The starting design is a nanobody that sits against a mostly helical patch of its target, an Abi family protein from Actinomycetes.

Target sequence: MSSCTPLEVLLRTRFAYAYGRHVGVTGMFARGEGFTQSPHPGAKRVEEHALSNLDRSKEAFVAHYRDEIKQGHTCKPEAYDRMPIWVAVEAFSFGSLSRLIEASSDSGVLDDIAESMNTSRKLLPGQVKSFVYLRNRIAHCAQLWNHRVRDVPGLQPKATRKIKQKYRNFSDHSNYKILVALDDVATRSRISIGWLSETIEPVLDKHRLLARGIAEPARYGELSPD

Starting nanobody: EVQLVESGGGLVQPGGSLRLSCAASDYTISFPVMGWYRQAPGKGREFVAAIFYGGGTFYADSVKGRFTISRDNSKNTVYLQMNSLRAEDTAVYYCAAYSRSRGVFLYWGQGTQVTVSS

Predicted structure:
């Protein structure tokens, strides 16, 4: 239950590498370098989500950097000036990482991540947001079936054509669509092959009520008895 | 349970060279990033160099062109070739390796002393 998915691990690693290449290795992330900010007055800067994670972290590797910069007792970006991005990303929530990836469209960082994962730069931010949503529901033992997803991921055109051959029928606002996107990205990234078909589908085949609830939540009342 | 073992430190004259090595004790763990940090007396621990599993490298500005990081993934070992050493390079050098396998994300070695003195 405690496993971060291999995909979450990959995203943290790829973001750290791409950010280090295109922006800087230490400290710049805490100062907002390389991130596109919201144009709305009063909007929270995107790096503040990640800074909140660092400031609140009880991990020794984070405290190490905070404790080295004790002059003035301020929770300012300079506390993390010596922290490498690949150390910092381990303290970010998956939600904060998703926000930083989405904000990285103008720096070359998003392009680098998408290229390294053989996936679409246009789709990746929305897909990652959906993966965060799914992970949070699983982590809280939340019900996946019979639930309409508000923010649905896009699928690449090749994945769409293969959906008819590979996956069960599903509605556009289903958690199953998120599983399809996850399987596609994992396959393209060489993390796994056949995860959905070999791990998830056997469970769904044994529990048709659950399968309909996950794939076609709006049609839940039409399910046959098991 | 994971132990990082550094070697190669010592006393060297300015302009000299040293090669540091660091081996991880657990071959079943893959380390996406390995690297070197250093701490001089009275200062904080600072980043020196890092190398990603796929070979990408990063260096602090103070060591670019003089230090070269490399790794042998089959041995879970990282190396730091330090050339044109200066007095300001005097520090305890710590090996670091990142992993997510145990909820401890960053493993540190015990450190090896490098002293550059005439």
């Amino acid at each position: 239950m405690s496993s971060c998915t291999p995909l979450e691990v990959l995203l943290r690693t790829r973001f750290a590498y791409a950010y280090g290449r295109h922006v800087g290795v230490t400290g710049m992330f805490a100062r907002g370098e390389g991130f596109t900010q919201s144009p709305h007055p009063g909007a929270k800067r995107v790096e503040e989500h990640a800074l909140s994670n660092l400031d609140r972290s009880k991990e020794a590797f984070v405290a190490h950097y905070r404790d080295e910069i004790k002059q003035g007792h301020t929770c300012k970006p300079e506390a993390y000036d010596r922290m490498p991005i690949w150390v910092a990303v381990e303290a970010f929530s998956f939600g904060s990482l998703s926000r930083l990836i989405e904000a990285s469209s103008d720096s070359g960082v998003l392009d680098d991540i998408a290229e390294s994962m053989n996936t679409s730069r246009k789709l990746l931010p929305g897909q990652v947001k959906s993966f965060v949503y799914l992970r949070n529901r699983i982590a809280h033992c939340a019900q996946l079936w019979n639930h309409r997803v508000r923010d649905v991921p896009g699928l690449q055109p090749k994945a769409t054509r293969k959906i008819k051959q590979k996956y069960r029928n599903f509605s556009d606002h289903s958690n199953y669509k998120i599983l399809v996107a996850l399987d596609d990205v994992a396959t393209r990234s060489r993390i796994s092959i056949g995860w959905l078909s070999e791990t998830i589908e056997p469970v769904l085949d044994k529990h048709r009520l659950l399968a309909r609830g996950i794939a076609e939540p709006a049609r839940y009342g039409e399910l046959s008895p098991d | 349970e994971v132990q990082l073992v550094e070697s190669g430190g010592g006393l060297v004259q300015p302009g000299g060279s040293l090669r540091l090595s660091c081996a991880a004790s657990d071959y079943t763990i893959s380390f996406p990033v390995m690297g070197w940090y250093r701490q001089a007396p009275g200062k904080g621990r600072e980043f020196v160099a890092a190398i990603f599993y796929g070979g990408g490298t990063f260096y602090a500005d103070s060591v670019k062109g003089r230090f070269t990081i490399s790794r042998d993934n089959s041995k879970n070992t990282v190396y730091l070739q330090m050339n044109s050493l200066r007095a300001e390079d005097t520090a305890v050098y710590y090996c670091a390796a990142y992993s997510r396998s145990r909820g401890v994300f960053l493993y540190w070695g015990q450190g090896t002393q490098v002293t550059v003195s005439s």

All structures and binding effects here are computed, and would need experiments to confirm them. Residues are numbered sequentially along each chain, not by an antibody scheme.

The interface centres on the target's Trp86, which is surrounded by the binder's Val33 (CDR1), Phe47 (framework), and Ala50, Phe52 and Phe58 (CDR2). In CDR3, Tyr98 hydrogen-bonds to the target's Glu90, and Arg100 forms a salt bridge with the same glutamate while lying near the target's positively charged Arg12.

The first mutant, Val33 to Ile, Phe52 to Tyr and Phe58 to Tyr, is predicted to bind more loosely than the start, which remains the parent sequence. All three original residues touch the target's Trp86, and both rings also meet its Tyr17. An added methyl and two hydroxyls may crowd this cluster, though the mutant cannot be placed reliably enough to tell.

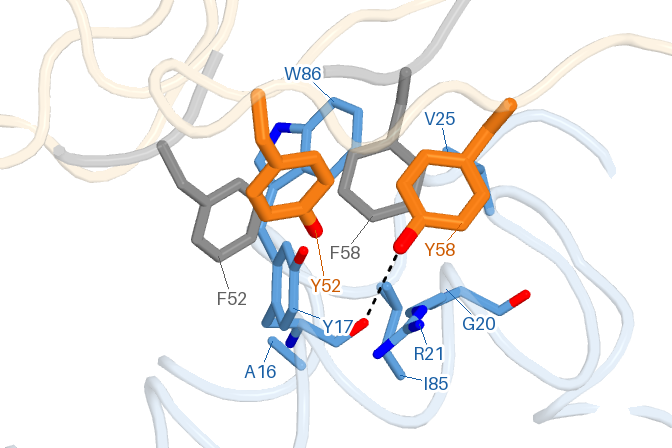
Phe58 to Tyr and Phe52 to Tyr, with old side chains in gray, new ones in orange, and target residues including Tyr17 and Trp86 in blue. In every panel, a dashed line is a polar contact in that particular model; only those that persist from model to model count as bonds in the text.

Combining Gly56 to Phe, Phe58 to Val and Phe105 to Asn appears to impair modelled binding. Phe58 spreads across the target's Tyr17, Gly20, Arg21, Val25 and Trp86, whereas Gly56 only grazes Tyr17 and Phe105 has no lasting contact. The new arrangement is uncertain, but valine is plausibly too small to cover the same surface.

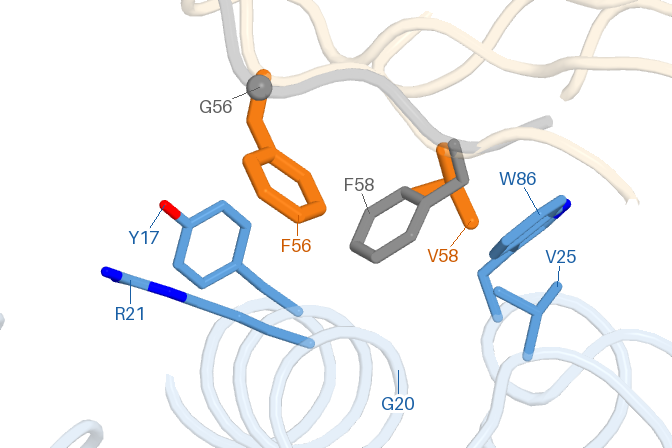
Phe58 to Val and Gly56 to Phe, beside the target's Tyr17, Arg21, Val25 and Trp86.

The mutant with Gly56 to Ala, Phe105 to Ile and Leu106 to Lys is expected to lose affinity. Leu106 rests on the target's Phe61, and a charged lysine may be a poorer partner there. With no dependable structure for the mutant, that remains a guess.

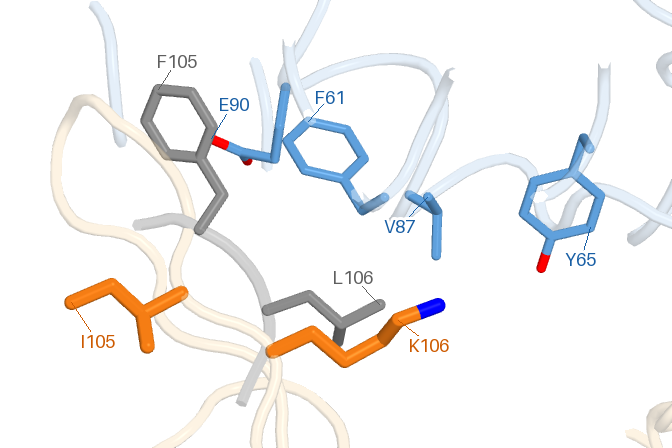
Leu106 to Lys and Phe105 to Ile, near the target's Phe61, Tyr65, Val87 and Glu90.

With Phe52 to Leu, Phe105 to Tyr and Leu106 to Gly, the interaction is predicted to be less favourable. No clear binding geometry emerges. The mutations remove the ring that meets the target's Thr13, Tyr17 and Trp86, along with the side chain on its Phe61, so lost hydrophobic packing is a likely cause.

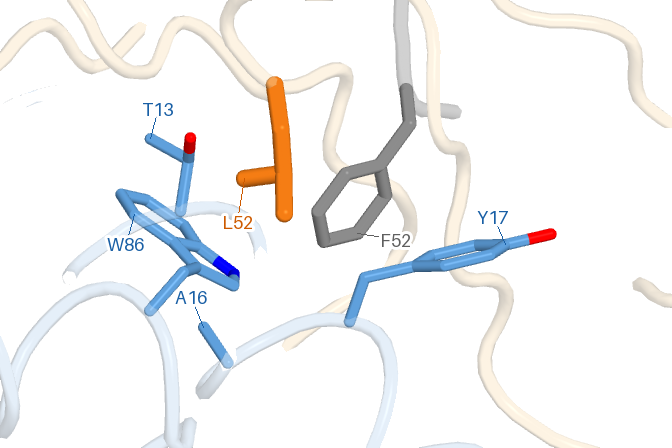
Phe52 to Leu, among the target's Thr13, Ala16, Tyr17 and Trp86.

For Phe52 to Arg, Tyr98 to Met and Leu106 to Gln, the computed change in binding is a decrease. The new contacts are unresolved. Arginine would bring a charge into an aromatic cluster, methionine lacks the hydroxyl that bonds to the target's Glu90, and glutamine is more polar than the leucine on its Phe61. Any of these could contribute.

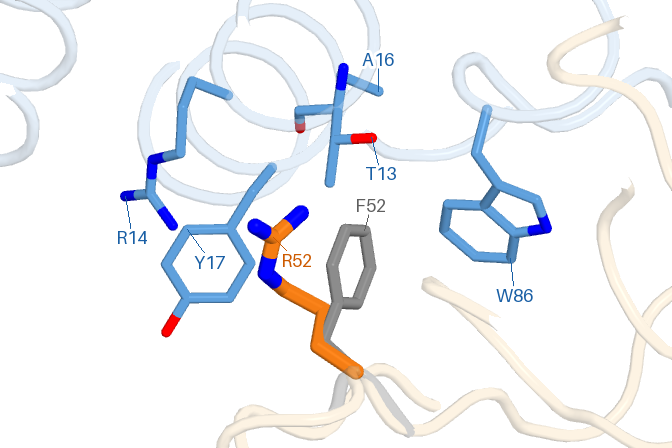
Phe52 to Arg, laid onto the parent's pose near the target's Thr13, Arg14, Tyr17 and Trp86.

Pro32 to Thr, Ala50 to Leu and Gly56 to Asp come out as probably looser in the prediction. Pro32 has no regular partner, but little Ala50 lies directly against the target's Trp86, where leucine may not fit. The mutant has no trustworthy placement, so the threonine or the new charge near the target's Tyr17 could also matter.

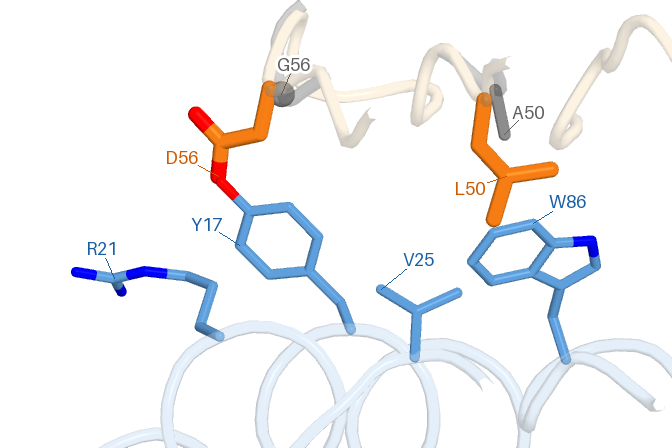
Ala50 to Leu and Gly56 to Asp, overlaid on the parent's pose by the target's Tyr17, Arg21, Val25 and Trp86.

Changing Val33 to Ile, Gly56 to Leu and Phe105 to Gln appears to weaken predicted binding. Where this mutant sits is unclear. Isoleucine adds bulk beside the target's Trp86, and replacing the glycine near its Tyr17 may restrict the backbone of CDR2.

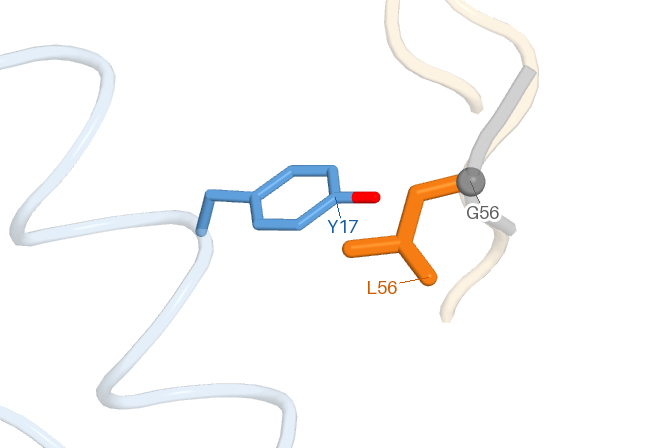
Gly56 to Leu, next to the target's Tyr17.

The mutant with Ile29 to Val, Pro32 to Leu and Tyr98 to Phe is expected to gain a great deal of affinity, and it becomes the parent sequence. Leu32 reaches the target's Thr13, where proline had no consistent contact. Phe98 gives up the hydrogen bond to the target's Glu90 but still leans on it, and now also meets Trp86 and Val87. Position 29 stays out of the interface, and the binder's Tyr37 slips off the target's Pro84.

Losing the hydroxyl may let the ring settle onto a greasier surface, a good trade if water can satisfy the glutamate just as well. The three mutations arrive together, however, so none can claim the gain alone.

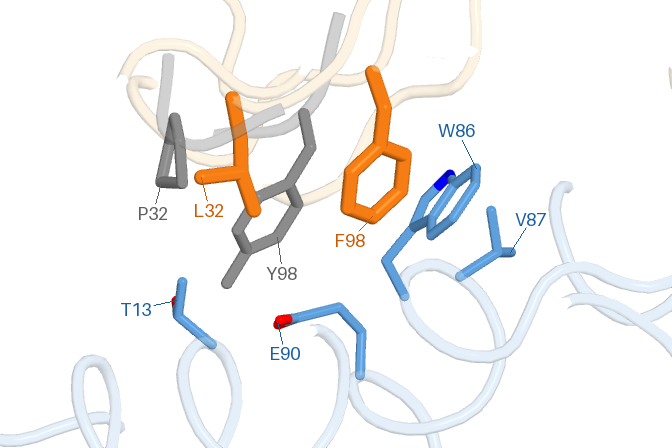
Tyr98 to Phe and Pro32 to Leu, with the target's Thr13, Trp86, Val87 and Glu90.

With Arg100 to Thr, Arg102 to Gly and Leu106 to Glu, the interaction is predicted to be more favourable, and these mutations join the parent sequence. Arg100 had a salt bridge to the target's Glu90 and hydrogen bonds to its Thr13 and Val9 backbone, while threonine only brushes Val9 and Glu90. Position 102 has no steady partner either way.

Leu106, which had shifted onto the target's Tyr65, gives way to a glutamate that hydrogen-bonds to that tyrosine and lies against Phe61. The binder's Phe105 now engages the target's Phe61 and Val87, and Tyr37 regains Pro84. Meanwhile, the binder's Val104 leaves Phe61 and Glu90, and Phe98 also leaves Glu90. This repacking, perhaps helped by less positive charge near the target's Arg12, seems to outweigh the lost salt bridge.

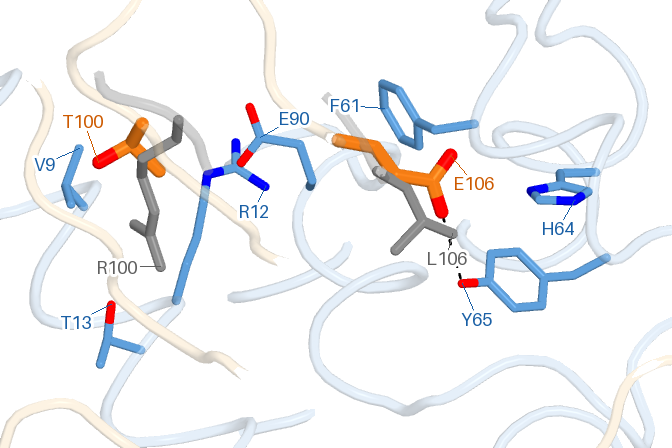
Arg100 to Thr and Leu106 to Glu, with target residues including Val9, Arg12, Phe61, Tyr65 and Glu90.

For Leu32 to Asn, Val33 to Ile and Phe98 to Tyr, computed binding drops sharply. No reliable complex shows why, but the mutations put a polar amide where leucine meets the target's Thr13 and restore a hydroxyl near its Trp86 and Val87. That fits a preference for nonpolar side chains at these spots.

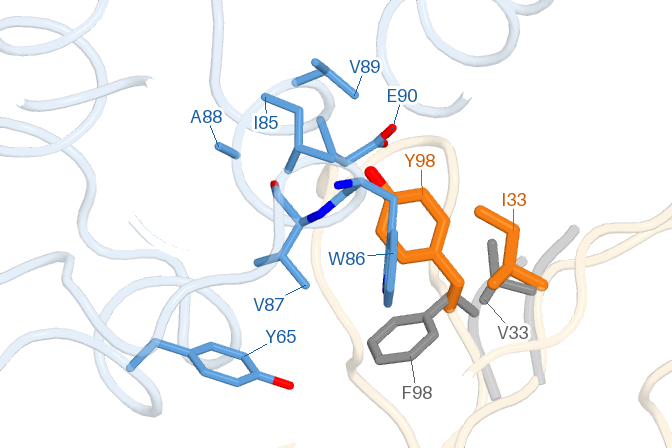
Phe98 to Tyr and Val33 to Ile, laid onto the parent's pose near the target's Tyr65, Trp86, Val87 and Glu90.

Ala50 to Gly, Phe52 to Ile and Thr100 to Gly are predicted to make binding far looser. Each mutation trims a side chain, and the first two border the target's Trp86. The mutant's position is undetermined, but gaps around that tryptophan seem a likelier cause than losing the light touch of Thr100.

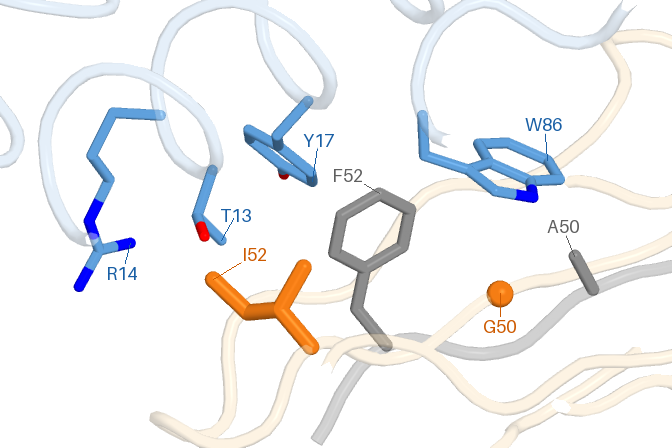
Phe52 to Ile and Ala50 to Gly, by the target's Thr13, Arg14, Tyr17 and Trp86.

Combining Leu32 to Phe, Phe52 to Leu and Phe58 to Leu appears to impair modelled binding. Leu52 keeps the target's Tyr17 but loses Thr13 and Trp86, and Phe32 trades Thr13 for Trp86. Leu58 retains the old ring's partners and adds Trp86. The binder's Tyr37 and Glu106 also lose their packing against Pro84 and Phe61, respectively. The cost may therefore lie more in these lost contacts than at position 58.

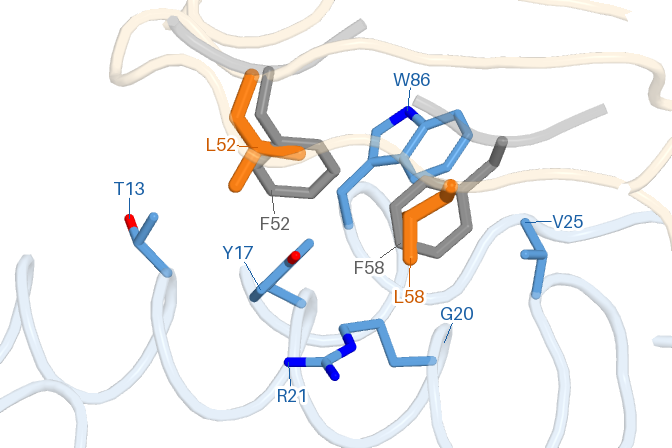
Phe58 to Leu and Phe52 to Leu, with target residues including Thr13, Tyr17, Val25 and Trp86.

The mutant with Val33 to Ile, Phe58 to Trp and Phe105 to Ile is expected to lose much of its affinity. Ile33 still touches the target's Trp86, and Trp58 gains Trp86 while losing Arg21. Ile105 holds none of the phenylalanine's contacts with the target's Phe61, Val87 and Glu90, although the binder's Val104 moves onto Phe61 and Glu90. Elsewhere in the binder, Leu32 parts from Thr13, Tyr37 from Pro84 and Phe52 from Trp86, suggesting a disturbance across the whole interface.

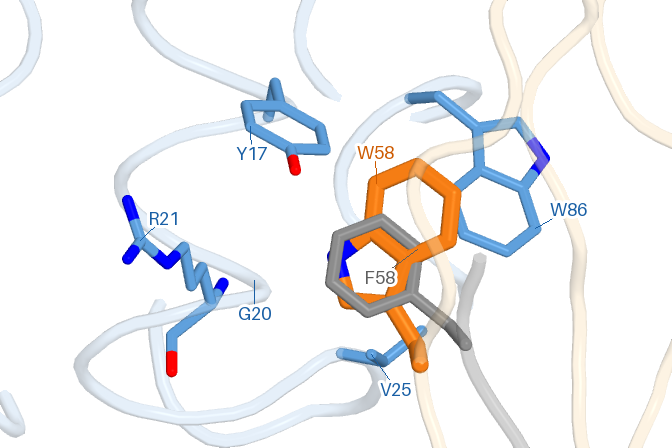
Phe58 to Trp, beside the target's Tyr17, Gly20, Arg21, Val25 and Trp86.

With Ala50 to Leu, Phe52 to Ser and Gly56 to Ser, the interaction is predicted to be strongly disfavoured. The mutant finds no convincing seat. Leucine may crowd the target's Trp86, while a small, polar serine at 52 is unlikely to span its Thr13, Tyr17 and Trp86 as phenylalanine does.

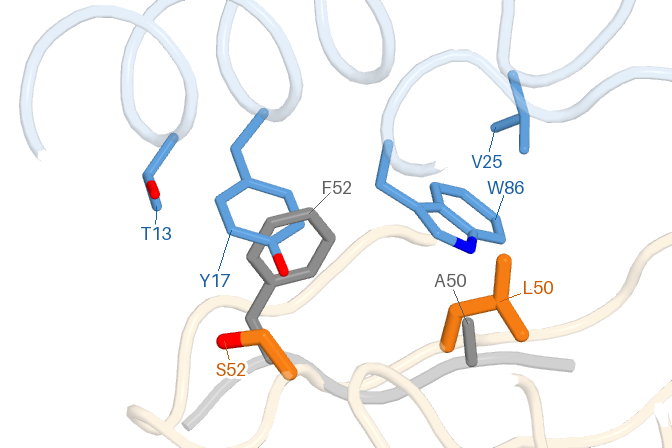
Phe52 to Ser and Ala50 to Leu, near the target's Thr13, Tyr17, Val25 and Trp86.

For Leu32 to Phe, Val33 to Ala and Thr100 to Ser, the computed change in binding is a large decrease. Phenylalanine may fit the target's Thr13 less well than leucine does, and alanine offers its Trp86 less surface than valine. The new contacts are too uncertain to explain the size of the drop.

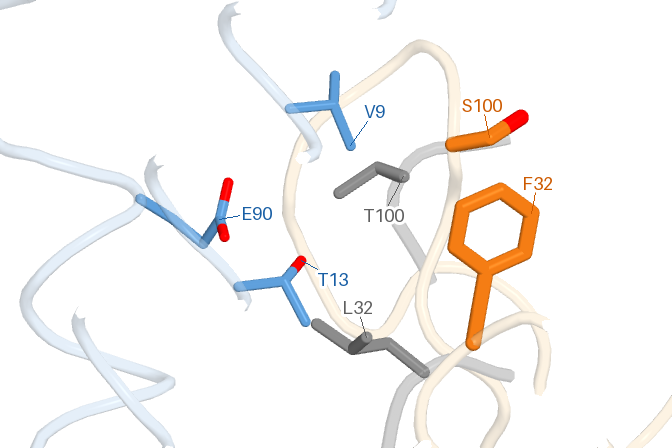
Leu32 to Phe and Thr100 to Ser, with the target's Val9, Thr13 and Glu90.

Val33 to Phe, Phe52 to Trp and Gly56 to Phe come out as probably much looser in the prediction. All three enlarge residues already close to the target's Trp86 or Tyr17. Overcrowding is a reasonable inference, though no well-defined complex backs it up.

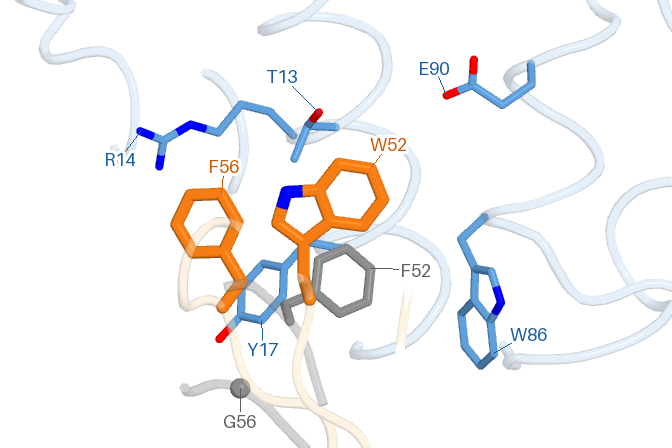
Phe52 to Trp and Gly56 to Phe, among target residues including Thr13, Tyr17 and Trp86.

The best design overall carries Ile29 to Val, Pro32 to Leu, Tyr98 to Phe, Arg100 to Thr, Arg102 to Gly and Leu106 to Glu. It is predicted to bind far better than the start, with a confidently modelled interface.

Final sequence: EVQLVESGGGLVQPGGSLRLSCAASDYTVSFLVMGWYRQAPGKGREFVAAIFYGGGTFYADSVKGRFTISRDNSKNTVYLQMNSLRAEDTAVYYCAAFSTSGGVFEYWGQGTQVTVSS

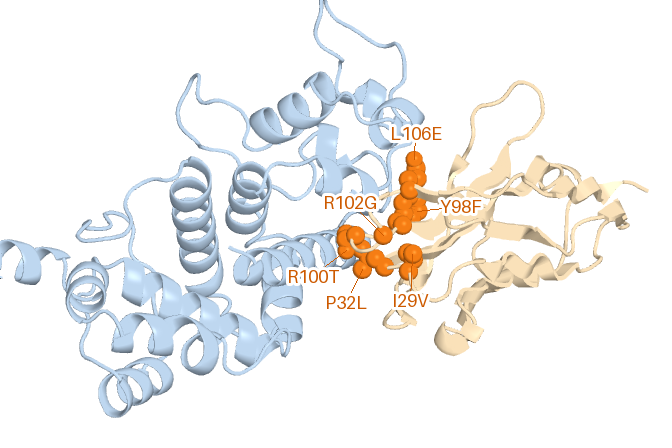
The whole final complex, with the target in pale blue, the binder in pale orange, and side chains that differ from the start as orange spheres.

The predictions favour a close-fitting hydrophobic collar around the target's Trp86, built from the binder's Val33, Phe47, Ala50, Phe52 and Phe98. Beside it, they favour leucine at 32 against the target's Thr13, and phenylalanine at 58 across the stretch from Tyr17 to Val25. In CDR3, the preferred combination has a small residue at 100, phenylalanine at 105 on the target's Phe61 and Val87, and glutamate at 106 accepting a hydrogen bond from its Tyr65.

Because the mutations come in groups, each single preference is tentative. Still, the predictions argue against resizing binder positions 33 and 50, replacing the phenylalanines at 52, 58 and 105, adding a side chain at Gly56, or making 32 and 98 polar. On this surface, they favour well-matched nonpolar packing even at the price of a hydrogen bond or salt bridge to the target's Glu90.